The target is a porin family protein from Chryseobacterium.

Target sequence: MKKLFLRLFTLIAFMMFTGTQAQKTSKYKKSSGPEFKFGALVGANYANMSGWDSSETDPKGIFGINAGMYTYYQFSEKIGLQLEVSYANFGSDVKLKASGTTLRERIDYVAIPLLLKPRFDNFYLTAGPQLMIMLSAKEDGHDIKDSLNNTDFGLTGGLGYYFTDNFGIDLRYVHGMSDIFKDSPYEKLTNTAFAGRIFYQF

Starting binder: MPLSLHRRPRSADDDEIEEAIDDAIEAAIDAAFDEFERAVDDDDDDSPVARALKSPVIAILRAYRAVTRAFFRRQKERRRRRRRR

Folding the sequences together gives this model.
Amino acid sequence: MKKLFLRLFTLIAFMMFTGTQAQKTSKYKKSSGPEFKFGALVGANYANMSGWDSSETDPKGIFGINAGMYTYYQFSEKIGLQLEVSYANFGSDVKLKASGTTLRERIDYVAIPLLLKPRFDNFYLTAGPQLMIMLSAKEDGHDIKDSLNNTDFGLTGGLGYYFTDNFGIDLRYVHGMSDIFKDSPYEKLTNTAFAGRIFYQF
Amino acid sequence: MPLSLHRRPRSADDDEIEEAIDDAIEAAIDAAFDEFERAVDDDDDDSPVARALKSPVIAILRAYRAVTRAFFRRQKERRRRRRRR
């Protein structure tokens, strides 16, 4: 699993650098070839966790920062493929009903979605798988990385709008499918999040 | 205080539902990857830049597909281990 993620990350970095050079070349030569675009996104997410026992807990969402870069490959007039690499603050504030105490779960990820991006004029939809790689994990400020899986797989999708050719807004929903904690006989704890971002496309 | 809170226990019915959903999602993702690779490979743009970029795009698609398949394989192994208890 780690070797595949390293290969994916390396290929993404290469693709981003190559896409930037291709974009410059295309602009200069006025080529009709496939279009690569590069951009940056920044915004906030509202993240939570699913799978807690509802008779014992009351999980509440948390706000976090979401920022990253993307490359977009257009392979038809209306449809393209987008690859993102983003830093995201995920987690949950989980209230224990018996004691009234709240456990503050904070997990920082690098999120790497691969998205189908159909466009309808300035409006677009996104959908695809998302890999996340854990950077840090804390419970009430205490490091808990050893208790969590290093990777998270899920689905993500959303919609957005280009206000100009270069600037827009992106709304996203993340549906995790991996157990956040290492293997157990209990129900999975999975990440969920809504995200709102502005983006600039070079 | 425990590192994690109490979670709901899993039943055999929960594993069956998860397996059906996972199989459907995996099939849909695999079919989408087939179409993506075909679409990239069938693009007839002859520019030097377009030709140089087809191989890395296909490589990224294949790497991501491998990660996706590894995830679903691990999910199946986890369910198999639970059923043997």

All structures were modelled, and every verdict on binding is a prediction from a calculated score, not a measurement.

## Variant 1

Phe72Ile, Arg81Trp and Arg85Phe gave a large predicted loss against the starting design. In the binder's second helix, Phe72 had rested on target Phe153 and Met177, and Arg81 had paired with target Asp183. The variant could not be placed reliably, leaving the cause uncertain.

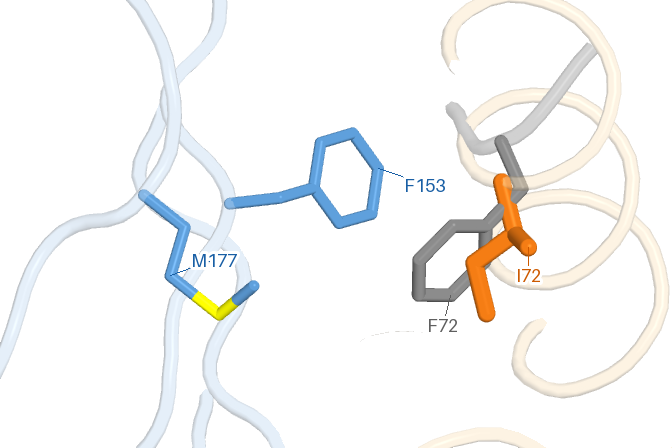
Phe72Ile near target Phe153 and Met177, with the old side chain gray, the new one orange and target residues blue. These views use one predicted model apiece and draw its polar contacts as dashes; the description keeps to bonds found in a majority of the models.

## Variant 2

Arg7Leu, Ile29Tyr, Asp43Glu and Val67Ile were strongly disfavored by the calculation. Leucine kept loop residue Arg7's packing against target Tyr186 and Leu189, but could not reproduce its salt bridge to Asp179 or hydrogen bond to Ser184. Glu43 lost the hydrogen bond to target Tyr73. These losses may have outweighed Tyr29's added packing.

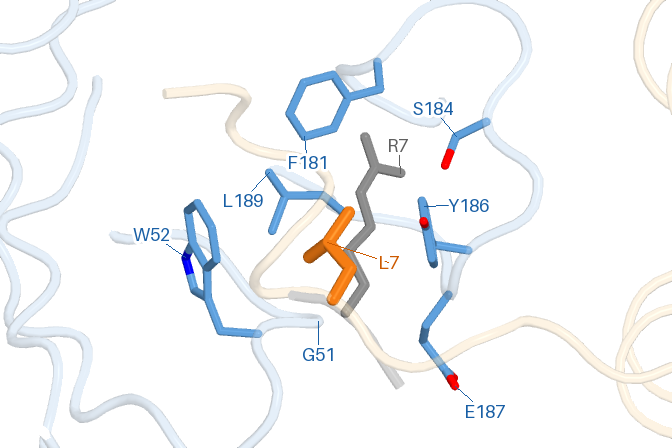
Arg7Leu with target Ser184, Tyr186, Glu187 and Leu189.

## Variant 3

Leu5Ile, Phe36Met, Val49Met and Gln75Trp were predicted to destabilize the complex greatly. The binder's Phe36, in the first helix, had covered target Phe75, Leu81 and Leu116, while Val49 had met Ala22 and Thr25. No trustworthy pose emerged to show which replacement mattered.

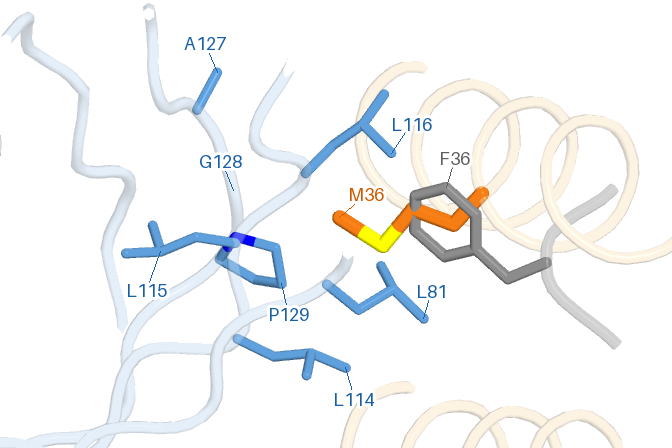
Phe36Met near target Leu81, Leu114 and Leu116.

## Variant 4

Arg8Asn, Val40Phe and Ala59Tyr left the score about level and were not kept. Asn8 gave up a salt bridge to target Glu187 but retained the backbone hydrogen bond, which needs no particular side chain. Phe40 reached target Tyr73 and Phe75, and Tyr59 met Leu11, without net benefit.

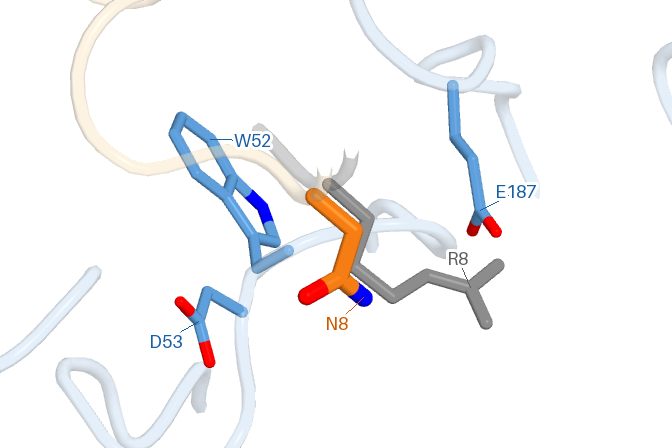
Arg8Asn with target Trp52, Asp53 and Glu187.

## Variant 5

His6Arg, Asp43Val and Pro56Ala brought a predicted gain and were carried forward as the best design so far. Arg6 kept the backbone bond to target Asp53 and also reached Thr57 and Leu96. Val43, in the loop between the helices, traded a hydrogen bond to target Tyr73 for packing on Pro34 and Phe75, nonpolar neighbors that plausibly suit valine. Ala56 settled against target Phe14. Their separate contributions were not resolved.

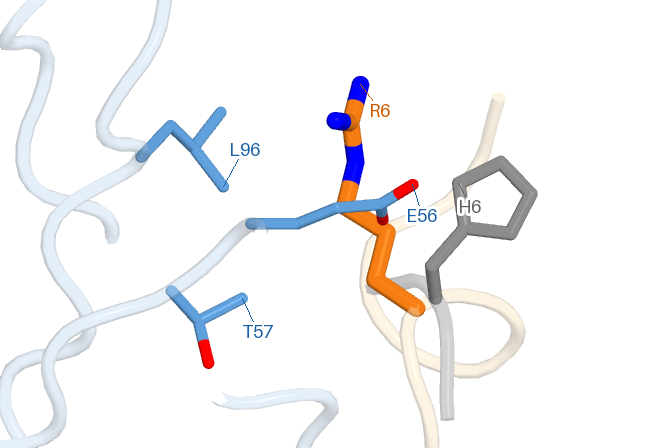
His6Arg with target Glu56, Thr57 and Leu96.

## Variant 6

With Ser4Arg, Val67Pro and Arg78Tyr, the prediction hardly moved, and the best design so far stood. Arg4 still touched target Phe181, and Pro67 preserved contact with Leu4 and Leu131, although proline usually strains a helix. Tyr78 added a hydrogen bond to the backbone of target Ser184.

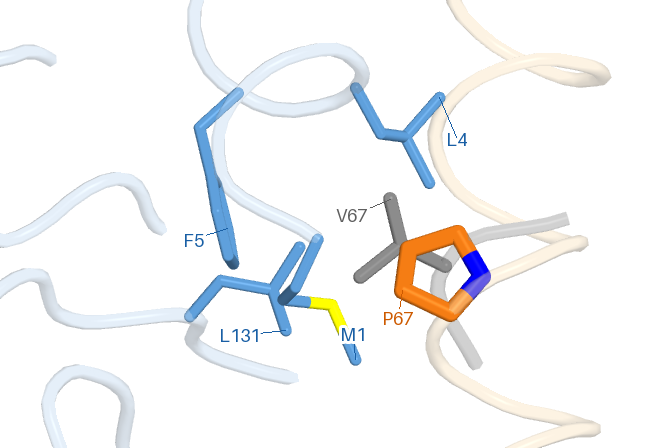
Val67Pro with target Leu4, Phe5 and Leu131.

## Variant 7

Arg10Met, Phe36Leu, Leu53Asn and Ala70Glu proved superior by the score, and all joined the best design so far. The binder's Leu36 stayed on target Leu81 and exchanged Leu116 for Phe75, suggesting that this hydrophobic patch did not require an aromatic partner. Glu70 packed against target Met1. However, Met10 lost a salt bridge to target Glu187, and Asn53 kept only target Phe36, releasing Thr18 and Tyr73. The contacts do not readily explain the gain.

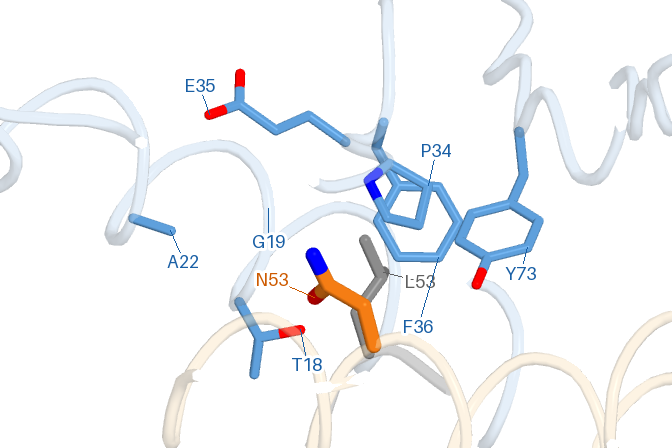
Leu53Asn with target Thr18, Phe36 and Tyr73.

## Variant 8

The calculation was essentially indifferent to Leu3Phe, Arg8Lys, Ala56Leu and Ile60Val, so none was retained. Phe3 stayed on target Trp52 but moved from Val94, Leu103 and Glu105 toward Glu139, Ile144 and Phe181. Lys8 preserved the backbone bond to target Glu187. Leu56 covered more of the target helix around Met15, perhaps offsetting the shorter Val60's loss of Leu83.

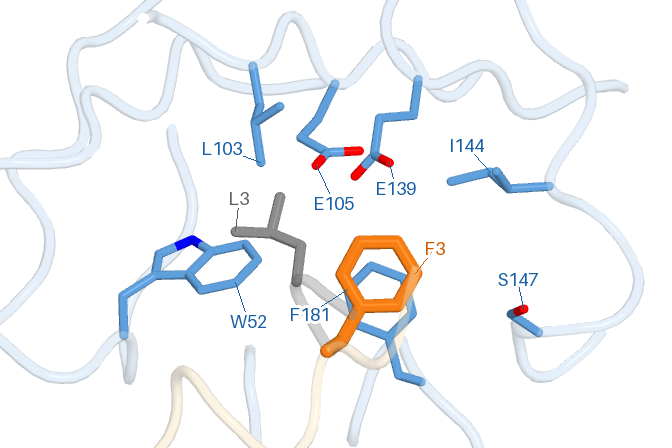
Leu3Phe with target Trp52, Leu103, Ile144 and Phe181.

## Variant 9

Leu5Pro, Arg6Lys, Arg7Glu and Ile25Pro were inferior by the score to the best design so far. All the replaced positions lost steady contact, and binder Leu3 left its site on target Trp52. Glu7 may have been repelled by Asp179, the arginine's former partner. Pro25 may have distorted the first helix where isoleucine had met target Leu155 and Met177.

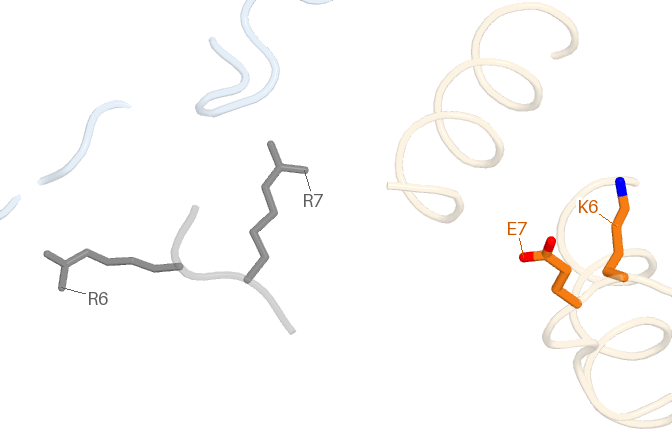
Arg7Glu and Arg6Lys, with the old binder laid onto the new pose and no target residue near enough to draw.

## Variant 10

Ser55Ala, Val57Pro and Ala63Glu produced neither a predicted gain nor a loss, and were set aside. Position 55 remained out of steady contact, Pro57 kept valine's partners, target Phe36 and Tyr73, and Glu63 lay against target Arg7 and Leu11. Binder Arg81's salt bridge to Asp183 disappeared, suggesting it was dispensable here.

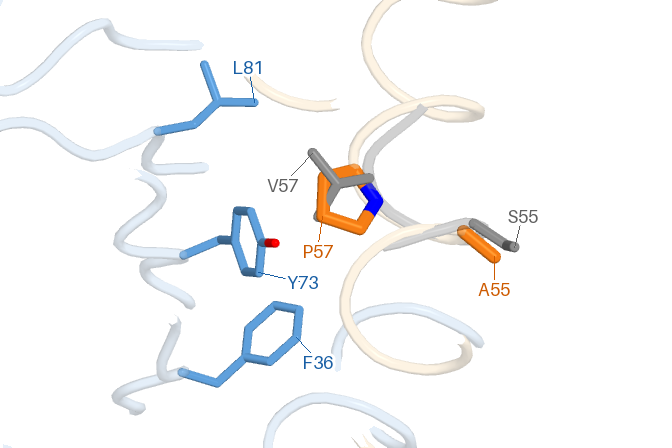
Val57Pro and Ser55Ala with target Phe36, Tyr73 and Leu81.

## Variant 11

A large predicted loss followed Pro9His, Asn53Phe and Arg74Trp. Asn53 had touched target Phe36, Arg74 had touched target Met1, and Pro9 had only grazed the surface. The bulkier rings might have disturbed the fit, but without a dependable pose this remained speculation.

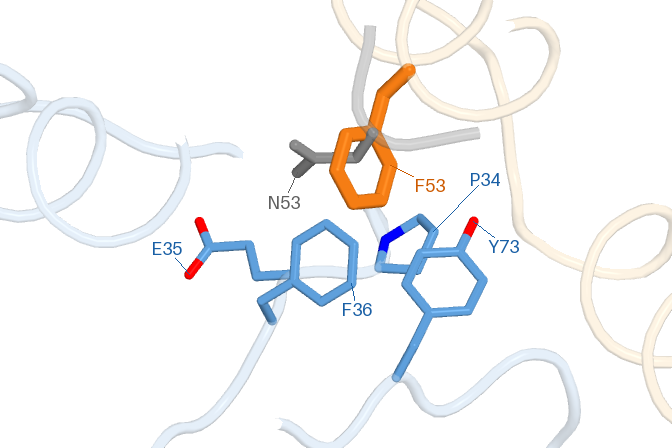
Asn53Phe near target Pro34, Phe36 and Tyr73, with the variant laid onto the earlier design's pose.

## Variant 12

The calculation heavily disfavored Ser4Lys, Arg7Val, Asp22Arg and Arg81Lys. Lys4 and Val7 lost their hold on the target loop spanning Asp179 to Leu189, and Lys81 did not maintain the pairing with Asp183. Arg22 brought positive charge near target Lys188. Both the loosened binder loop and this likely repulsion could have contributed.

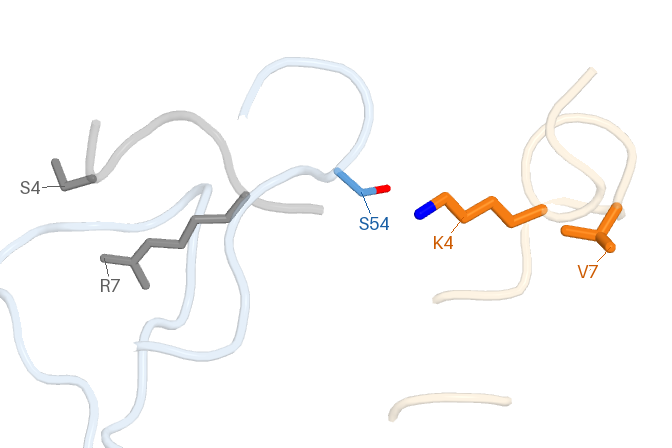
Arg7Val and Ser4Lys near target Ser54, with the old binder laid onto the new pose.

## Variant 13

Ile60Lys, Glu70Asp, Arg74His and Arg78Ala scored as far inferior to the best design so far. Lys60 left target Leu83 and hydrogen-bonded to Thr18, placing a charge in a largely hydrophobic site, probably at a cost. Asp70 formed a salt bridge with the target's Arg7, while Ala78 lost Lys188. The pose shifted, and binder Tyr64 and Val67 lost contact with target Leu8 and Leu131, respectively.

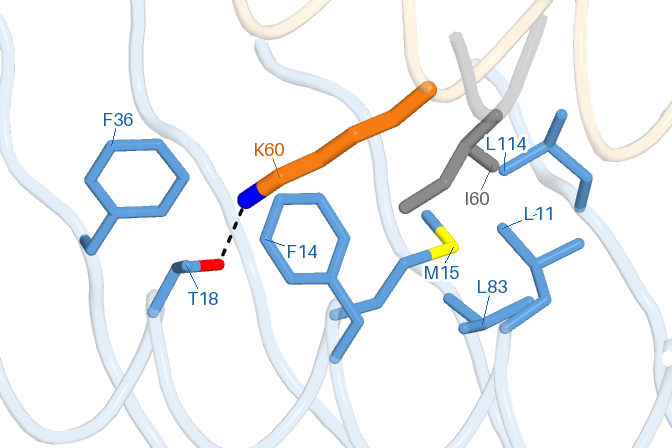
Ile60Lys with target Met15, Thr18 and Leu83.

## Variant 14

Leu3Pro, Ser4Asp, Arg7Ser and Arg74Glu were predicted to leave stability roughly unchanged and were not adopted. The binder's N-terminal loop gave up Leu3's packing and Arg7's salt bridge but found another arrangement. Ser7 hydrogen-bonded to the backbone of target Gly51, Leu5 took over the backbone bond to Asp53, and binder Met1 reached Phe181. This may explain why removing Arg7 was tolerated here, unlike before.

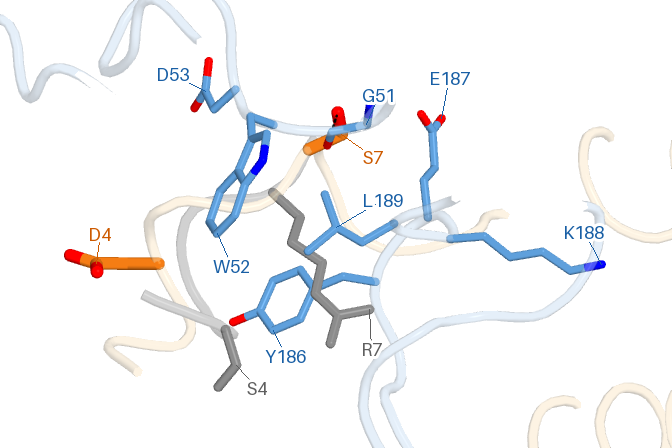
Arg7Ser and Ser4Asp with target Gly51, Asp53 and Glu187.

## Variant 15

Asp14Asn, Asn53Phe, Ile60Phe and Ala66Met were predicted to destabilize the complex. Asn14 turned a like-charge encounter with target Glu187 into a hydrogen bond, and both phenylalanines packed widely along the target helix around Met15. Yet binder Val40 and Val43 lost target Phe75, and Val57 lost target Phe36. The larger rings may have displaced useful neighboring contacts.

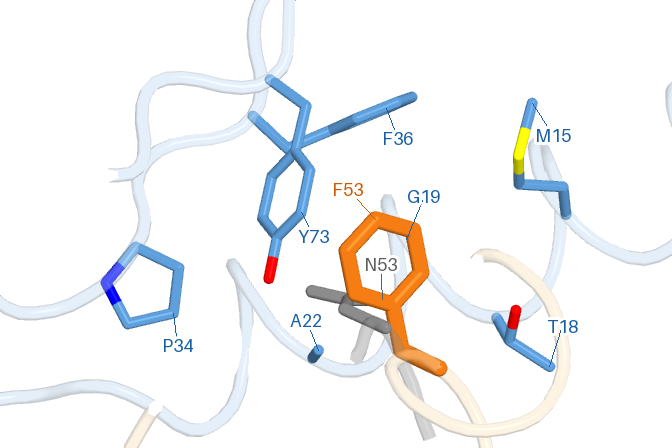
Asn53Phe with target Met15, Thr18, Phe36 and Tyr73.

## What the predictions favor

Variant 7 was the best overall, far superior to the start by the score. It carried His6Arg, Arg10Met, Phe36Leu, Asp43Val, Leu53Asn, Pro56Ala and Ala70Glu.

Final binder: MPLSLRRRPMSADDDEIEEAIDDAIEAAIDAAFDELERAVDDVDDDSPVARANKSAVIAILRAYRAVTREFFRRQKERRRRRRRR

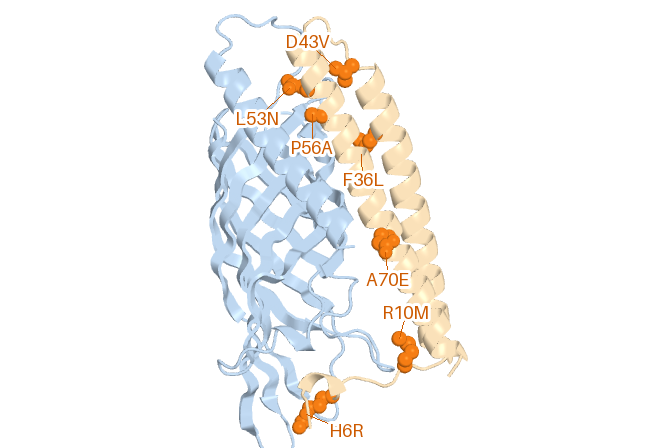
The final complex, with the target pale blue, the binder pale orange and side chains differing from the start as orange spheres.

The predictions favored a broad hydrophobic helical face. Binder Leu36, Val40 and Val43 gathered around target Phe75, while Val57, Ile60 and Leu61 covered target Phe36, Met15 and Leu81. Phe71 and Phe72 met target Met177, and Tyr64 combined packing with hydrogen bonds to the target backbone, although Tyr64 and Phe71 were never varied.

They also favored an anchored N-terminal loop, with backbone bonds to target Asp53 and Glu187 and with binder Arg7 pairing with Asp179, unless the loop found substitute bonds. Position 8 tolerated different polar side chains.

The calculation preferred modest aliphatic residues at binder positions 43 and 60 and a small residue at 53. It disfavored variants with phenylalanine at 53, lysine or phenylalanine at 60, or leucine, valine or glutamate at 7. Because replacements always came in groups, these preferences remain inferences, and more contact alone did not ensure better predicted binding.